# A nanobody against a Bacteroidales phosphoribohydrolase

The starting design was a 126-residue nanobody set against a largely helical surface of cytokinin riboside 5'-monophosphate phosphoribohydrolase from Bacteroidales. All structures and binding outcomes here were computational predictions, presumably reasonable guesses, and not measured results.

Target sequence: MIKNIGVFCASGNQINHQYFDEAAVLGDWIGKTGRTLVYGGANIGLMEETAQHVKKHEGKIIGIITYKICTLGKKSSLPDQQIVVNDLNERKQKMIDLADIFIALPGGFGTLDEIFTVIASAQLEYHQKHVIFCNTNGFYNNLLNQIEIFYKQRFASEKYLNNYTVAKNISECITIIENIESKQ

Starting nanobody: QVQLQESGGGLVQAGGSLRLSCAASGGNLNIRVMAWFRQAPGKAREFAAGIQWQFALTDYEDSVKGRFTISRDNAKNTMYLQMNSLKPEDTAVYYCAAMRLISYVGYGPEERYIYWGKGTQVTVSS

Numbering ran sequentially along each chain, without an antibody scheme, so every residue from 130 upward belonged to the target.

In the nanobody's CDR1, R32 lay against target L161 and hydrogen-bonded to N162. In CDR2, F55 rested on H130, T165, I176 and I180, with a backbone hydrogen bond to N179, while L57 covered E172, T175 and I176. In CDR3, L101 met Y151, I102 sat on L161, Y164 and V166, and Y104 lay along N141, L144, N145 and E148, hydrogen-bonding to N145. R100 and R112 formed salt bridges with E158 and E148, respectively.

## The contact faces of the three loops

The first mutant combined Q to G at position 54, I to T at 102 and Y to R at 104, and it was far less likely to bind, by the model. It could not be placed reliably, so its contacts were unknown. Q54 had only grazed the target, making the loss of hydrophobic surface at 102 and 104 the more plausible cause.

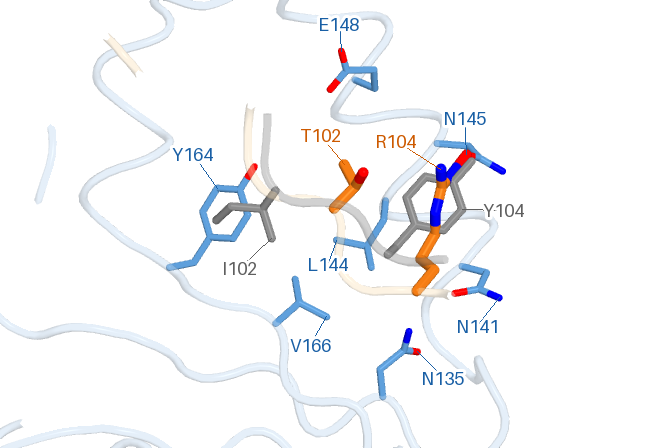
Y to R at 104 and I to T at 102 near target N145, E148 and V166, with old side chains gray, new ones orange and target residues blue. In every panel, a dashed line is a polar contact in that particular model; the description keeps to bonds found in a majority of the models.

With R to L at position 32, F to S at 55 and L to K at 57, predicted affinity fell sharply and no dependable pose emerged. Leucine could not supply the side-chain hydrogen bond to target N162, serine lacked the ring that had covered I176 and I180, and lysine brought charge beside that patch.

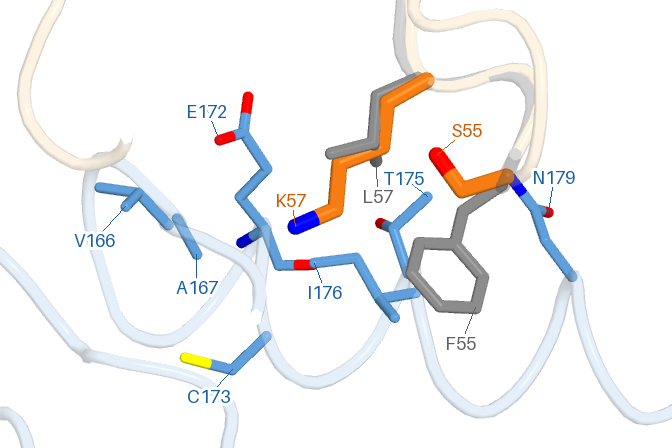
F to S at 55 and L to K at 57, overlaid on the earlier pose near target E172, T175 and I176.

Changing I to L at position 102, Y to I at 104 and R to S at 112 gave a much poorer predicted binder, with no settled placement. Isoleucine could not reproduce tyrosine's hydrogen bond to target N145, and serine removed the charge paired with E148.

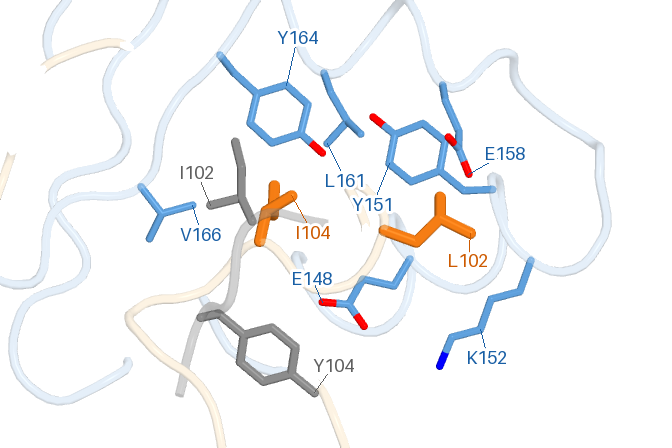
Y to I at 104 and I to L at 102, overlaid on the earlier pose near target E148, L161 and Y164.

Predicted binding was greatly reduced by A to V at position 56, I to L at 102 and Y to E at 104. The pose was uncertain, but glutamate replaced a ring that had touched target E148, so repulsion between acids was a reasonable suspect.

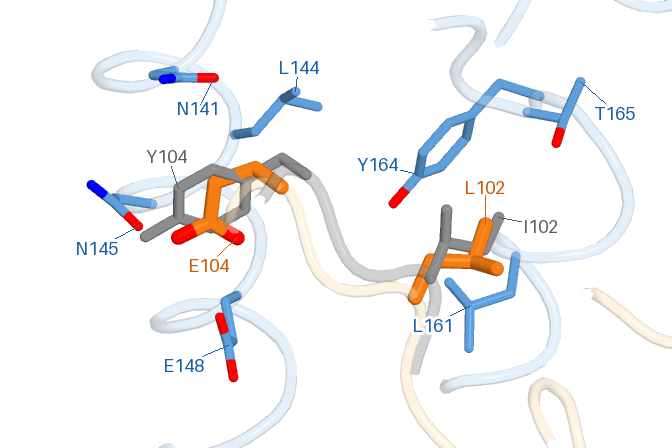
Y to E at 104 and I to L at 102, near target N145, E148 and Y164.

A mutant carrying L to S at position 101, Y to F at 104 and R to Y at 112 had far lower predicted affinity. The model found no convincing pose. The substitutions removed the leucine against target Y151, the hydroxyl at 104 and the charge facing E148, and their effects could not be separated.

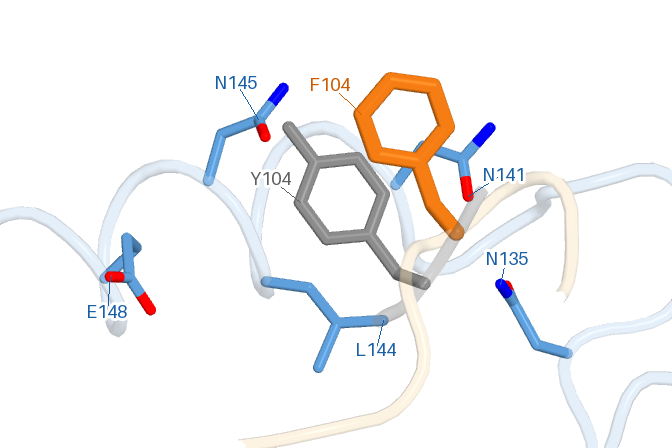
Y to F at 104, beside target N141, L144, N145 and E148.

## The flanks near target N162 and K183

On its own, R to L at position 32 made the starting design less likely to bind, by the model. Leucine kept neither of arginine's contacts with target L161 and N162, and the nanobody shifted. Its I102 moved from Y164 and V166 toward E148 and Y151, Y104 left N141, and Q54 gained a backbone hydrogen bond to K183. Arginine's long reach and polar tip apparently helped hold the whole pose.

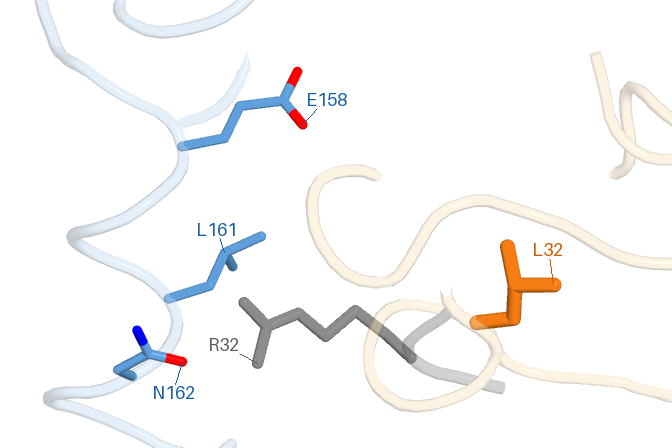
R to L at 32, near target E158, L161 and N162.

The single substitution A to L at position 56 raised predicted affinity, and this mutant became the best design so far. Alanine had scarcely reached target N179, whereas leucine lay against K183, whose long hydrocarbon stem can suit a nonpolar neighbour. The nanobody's Q54 also gained a backbone hydrogen bond to K183, though the previous mutant showed that this bond did not guarantee a gain.

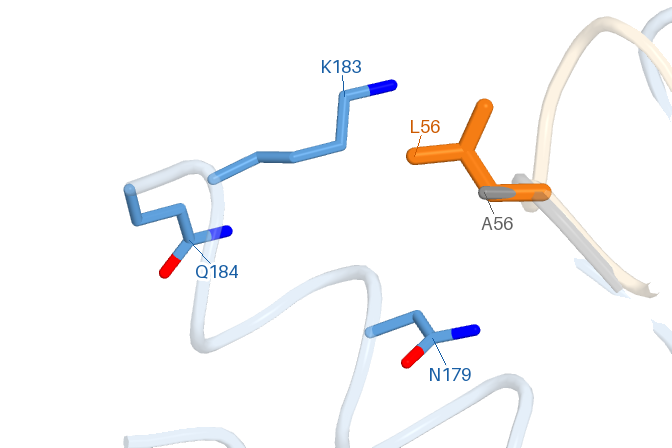
A to L at 56, near target N179 and K183.

## Around target E148 and Y151

Adding F to S at position 55, L to I at 101 and Y to F at 104 produced a far poorer predicted binder, without a trustworthy pose. The nanobody's L101, now resting on target E148, changed only in shape. Losing the broad packing of F55 seemed a larger disturbance, although the missing hydroxyl at 104 could also have mattered.

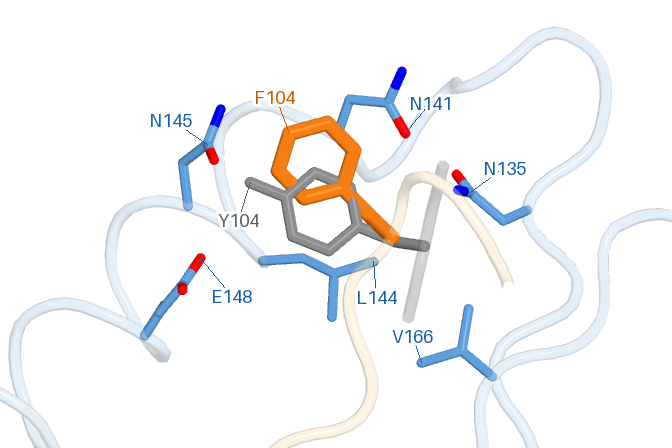
Y to F at 104, with target N135, N145, E148 and V166.

The combination of L to F at position 101, S to L at 103 and R to Y at 112 was much less likely to bind, by the model. It had no reliable placement. Besides removing the salt bridge to target E148, it added bulk both at 101 and where S103 had just brushed V166.

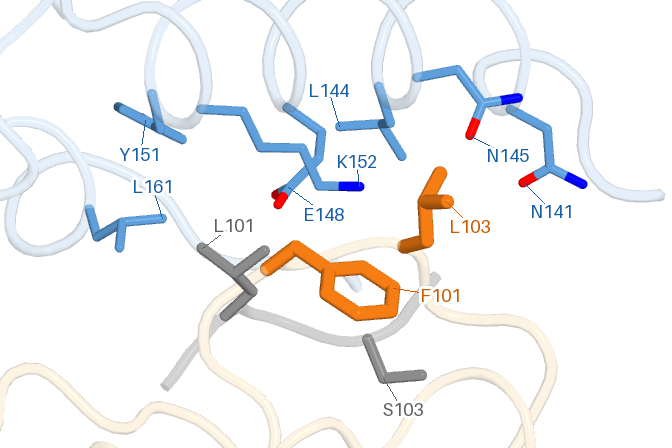
L to F at 101 and S to L at 103, near target E148, Y151 and K152.

Predicted binding improved with R to K at position 100, L to F at 101 and I to N at 102, and this mutant became the best design so far. K100 kept the salt bridge to target E158 and also packed against it. F101 extended beyond E148 to Y151, K152 and L161. N102 gave up L161 but hydrogen-bonded to the backbone of Y164 and touched T165 and V166, while Y104 lost contact with E148.

The new ring may have taken over hydrophobic coverage and left room for a polar neighbour, but no substitution was isolated. F101 had also been in the previous mutant, so its company evidently mattered.

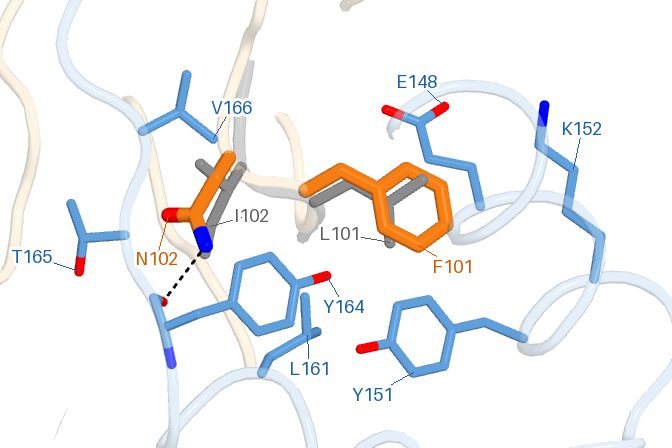
I to N at 102 and L to F at 101, near target Y151, L161, Y164 and V166.

## The target surfaces at N145 and I176

Predicted affinity dropped steeply for L to M at position 57, S to R at 103 and R to K at 112. No firm pose was available to explain why. Methionine remained nonpolar and lysine remained positive, but arginine placed a large charged group near target V166, and lysine may not have reproduced the bridge to E148.

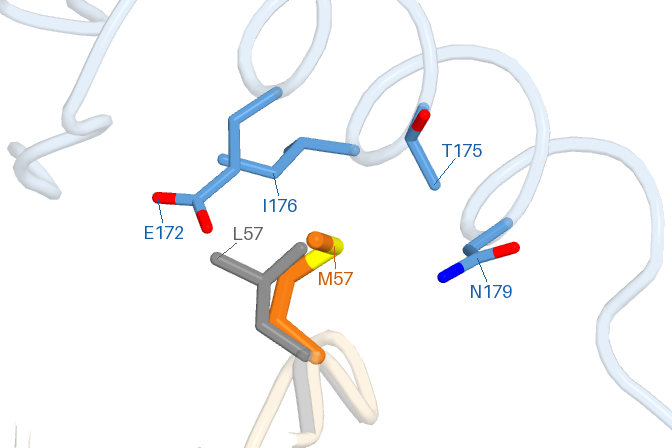
L to M at 57, beside target E172, T175 and I176.

A mutant with N to G at position 30, K to R at 100 and Y to K at 104 was a poorer predicted binder. Position 30 stayed marginal, and R100 kept the bridge to target E158 without lysine's packing. K104 retained the hydrogen bond to N145 and gained a salt bridge to E148, but no longer packed on N145. The extra charge pair was not enough to favor the combination.

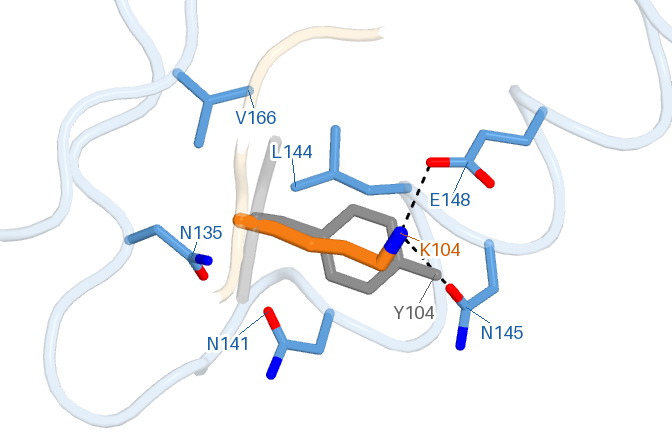
Y to K at 104, near target N141, N145 and E148.

L to I at position 57, S to P at 103 and Y to H at 104 together gave a better predicted binder, which became the best design so far. I57 covered the same target residues as leucine, and P103 made no lasting contact. H104 stayed on N141 and L144, kept the hydrogen bond to N145 with less packing, and added a backbone hydrogen bond to N135. Elsewhere, the nanobody's R32 bonded to the backbone of L161, while L56 lost its packing on K183. Proline may have stiffened the loop, but the gain belonged to the set.

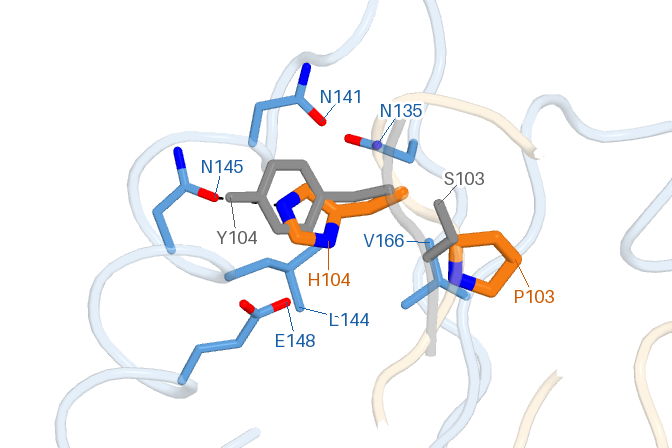
Y to H at 104 and S to P at 103, near target N135, N141 and N145.

## The aromatic positions and their neighbours

Substituting L to I at position 56, F to N at 101 and R to Y at 112 severely reduced predicted binding and left the pose unresolved. L56 had become peripheral, so the likelier causes were the lost ring against target Y151 and L161 and the lost charge beside E148.

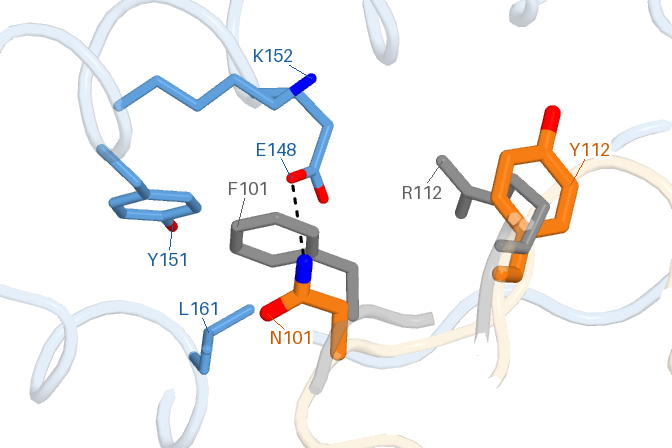
F to N at 101 and R to Y at 112, near target E148, Y151, K152 and L161.

With R to M at position 32, F to G at 55 and H to K at 104, the nanobody was far less likely to bind, by the model, and could not be positioned with confidence. Methionine lacked arginine's hydrogen-bonding tip, and glycine offered no side chain to target I176 and I180. Lysine at 104 had allowed a defined pose earlier, which pointed toward the other substitutions.

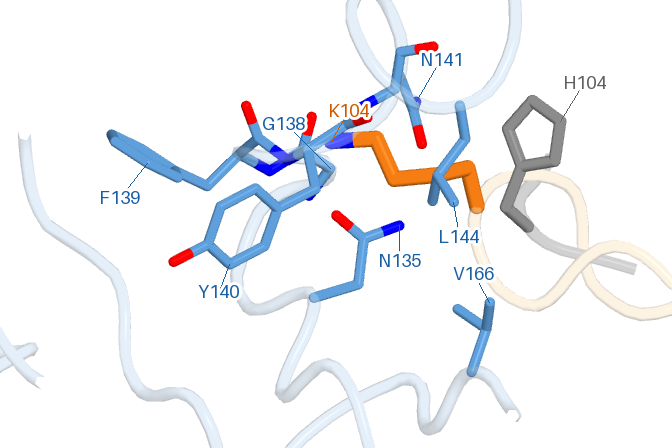
H to K at 104, overlaid on the earlier pose near target N135, N141 and L144.

Predicted binding was essentially unchanged by F to L at position 101, N to L at 102 and H to Y at 104, and the mutant was not carried forward. L101 touched only target E148. L102 spread across L161, Y164, T165 and V166, but lost the hydrogen bond that N102 by then made to T165. Y104 kept histidine's hydrogen bonds and packed more widely, while R32 lost its bond to L161 and K100 its packing on E158. The gains and losses seemed to cancel.

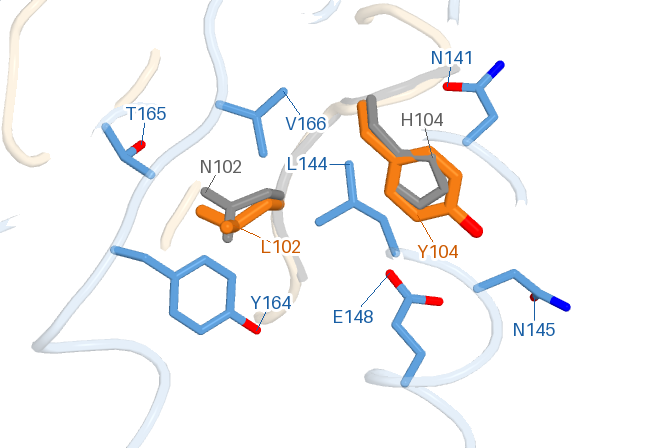
H to Y at 104 and N to L at 102, near target N145, E148, Y164 and V166.

A mutant with F to Y at position 55, L to Y at 56 and R to T at 112 had much lower predicted affinity. Y55 preserved phenylalanine's contacts and added a hydrogen bond to target H130, Y56 made a backbone hydrogen bond to N179, and H104 bonded to E148. T112, however, lost touch with the target. The missing salt bridge was the clearest deficit, although the tyrosines could have carried costs of their own.

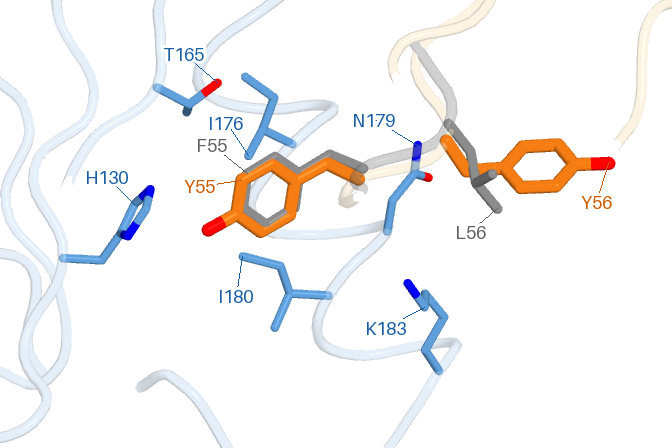
F to Y at 55 and L to Y at 56, near target H130, I176 and N179.

N to G at position 102, made alone, lowered predicted affinity. Asparagine had hydrogen-bonded to target T165 and rested on V166, whereas glycine held no stable contact. The position appeared to need a side chain that reached this strand.

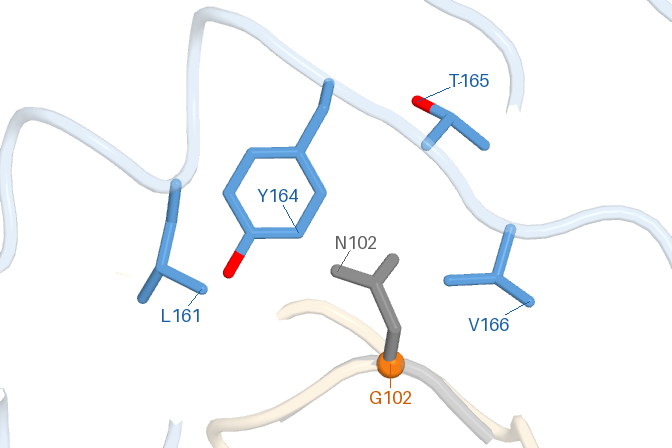
N to G at 102, beside target Y164, T165 and V166.

## What this target wants from a binder

The best design overall carried L56, I57, K100, F101, N102, P103 and H104. It was a far better predicted binder than the start, with a confidently modelled interface.

Final nanobody: QVQLQESGGGLVQAGGSLRLSCAASGGNLNIRVMAWFRQAPGKAREFAAGIQWQFLITDYEDSVKGRFTISRDNAKNTMYLQMNSLKPEDTAVYYCAAMKFNPHVGYGPEERYIYWGKGTQVTVSS

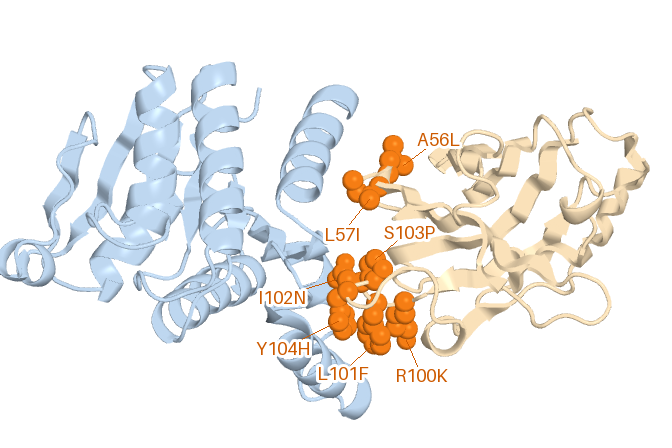
The whole final complex, with the target pale blue, the nanobody pale orange and side chains that differ from the start as orange spheres.

The predictions favored hydrophobic packing bordered by polar anchors. In CDR2, that meant phenylalanine at 55 over target I176 and I180, a branched nonpolar residue at 57, and leucine over alanine at 56. In CDR3, they favored a positive residue at 100 for E158 and a hydrogen-bonding ring, histidine or tyrosine, at 104 for N145. Positions 101 and 102 appeared to share coverage of L161, with phenylalanine and asparagine performing about as well as paired leucines alongside Y104. Proline was accommodated at 103.

The predictions also favored arginine at 32 for target L161 and N162, and at 112 for E148. Single substitutions argued directly against leucine at 32 and glycine at 102. Every mutant that replaced F55 or R112, put a small polar residue at 101, enlarged 103 to leucine or arginine, or placed a charge at 104 was a poorer predicted binder. Those choices looked best avoided, though each was seen only alongside other substitutions.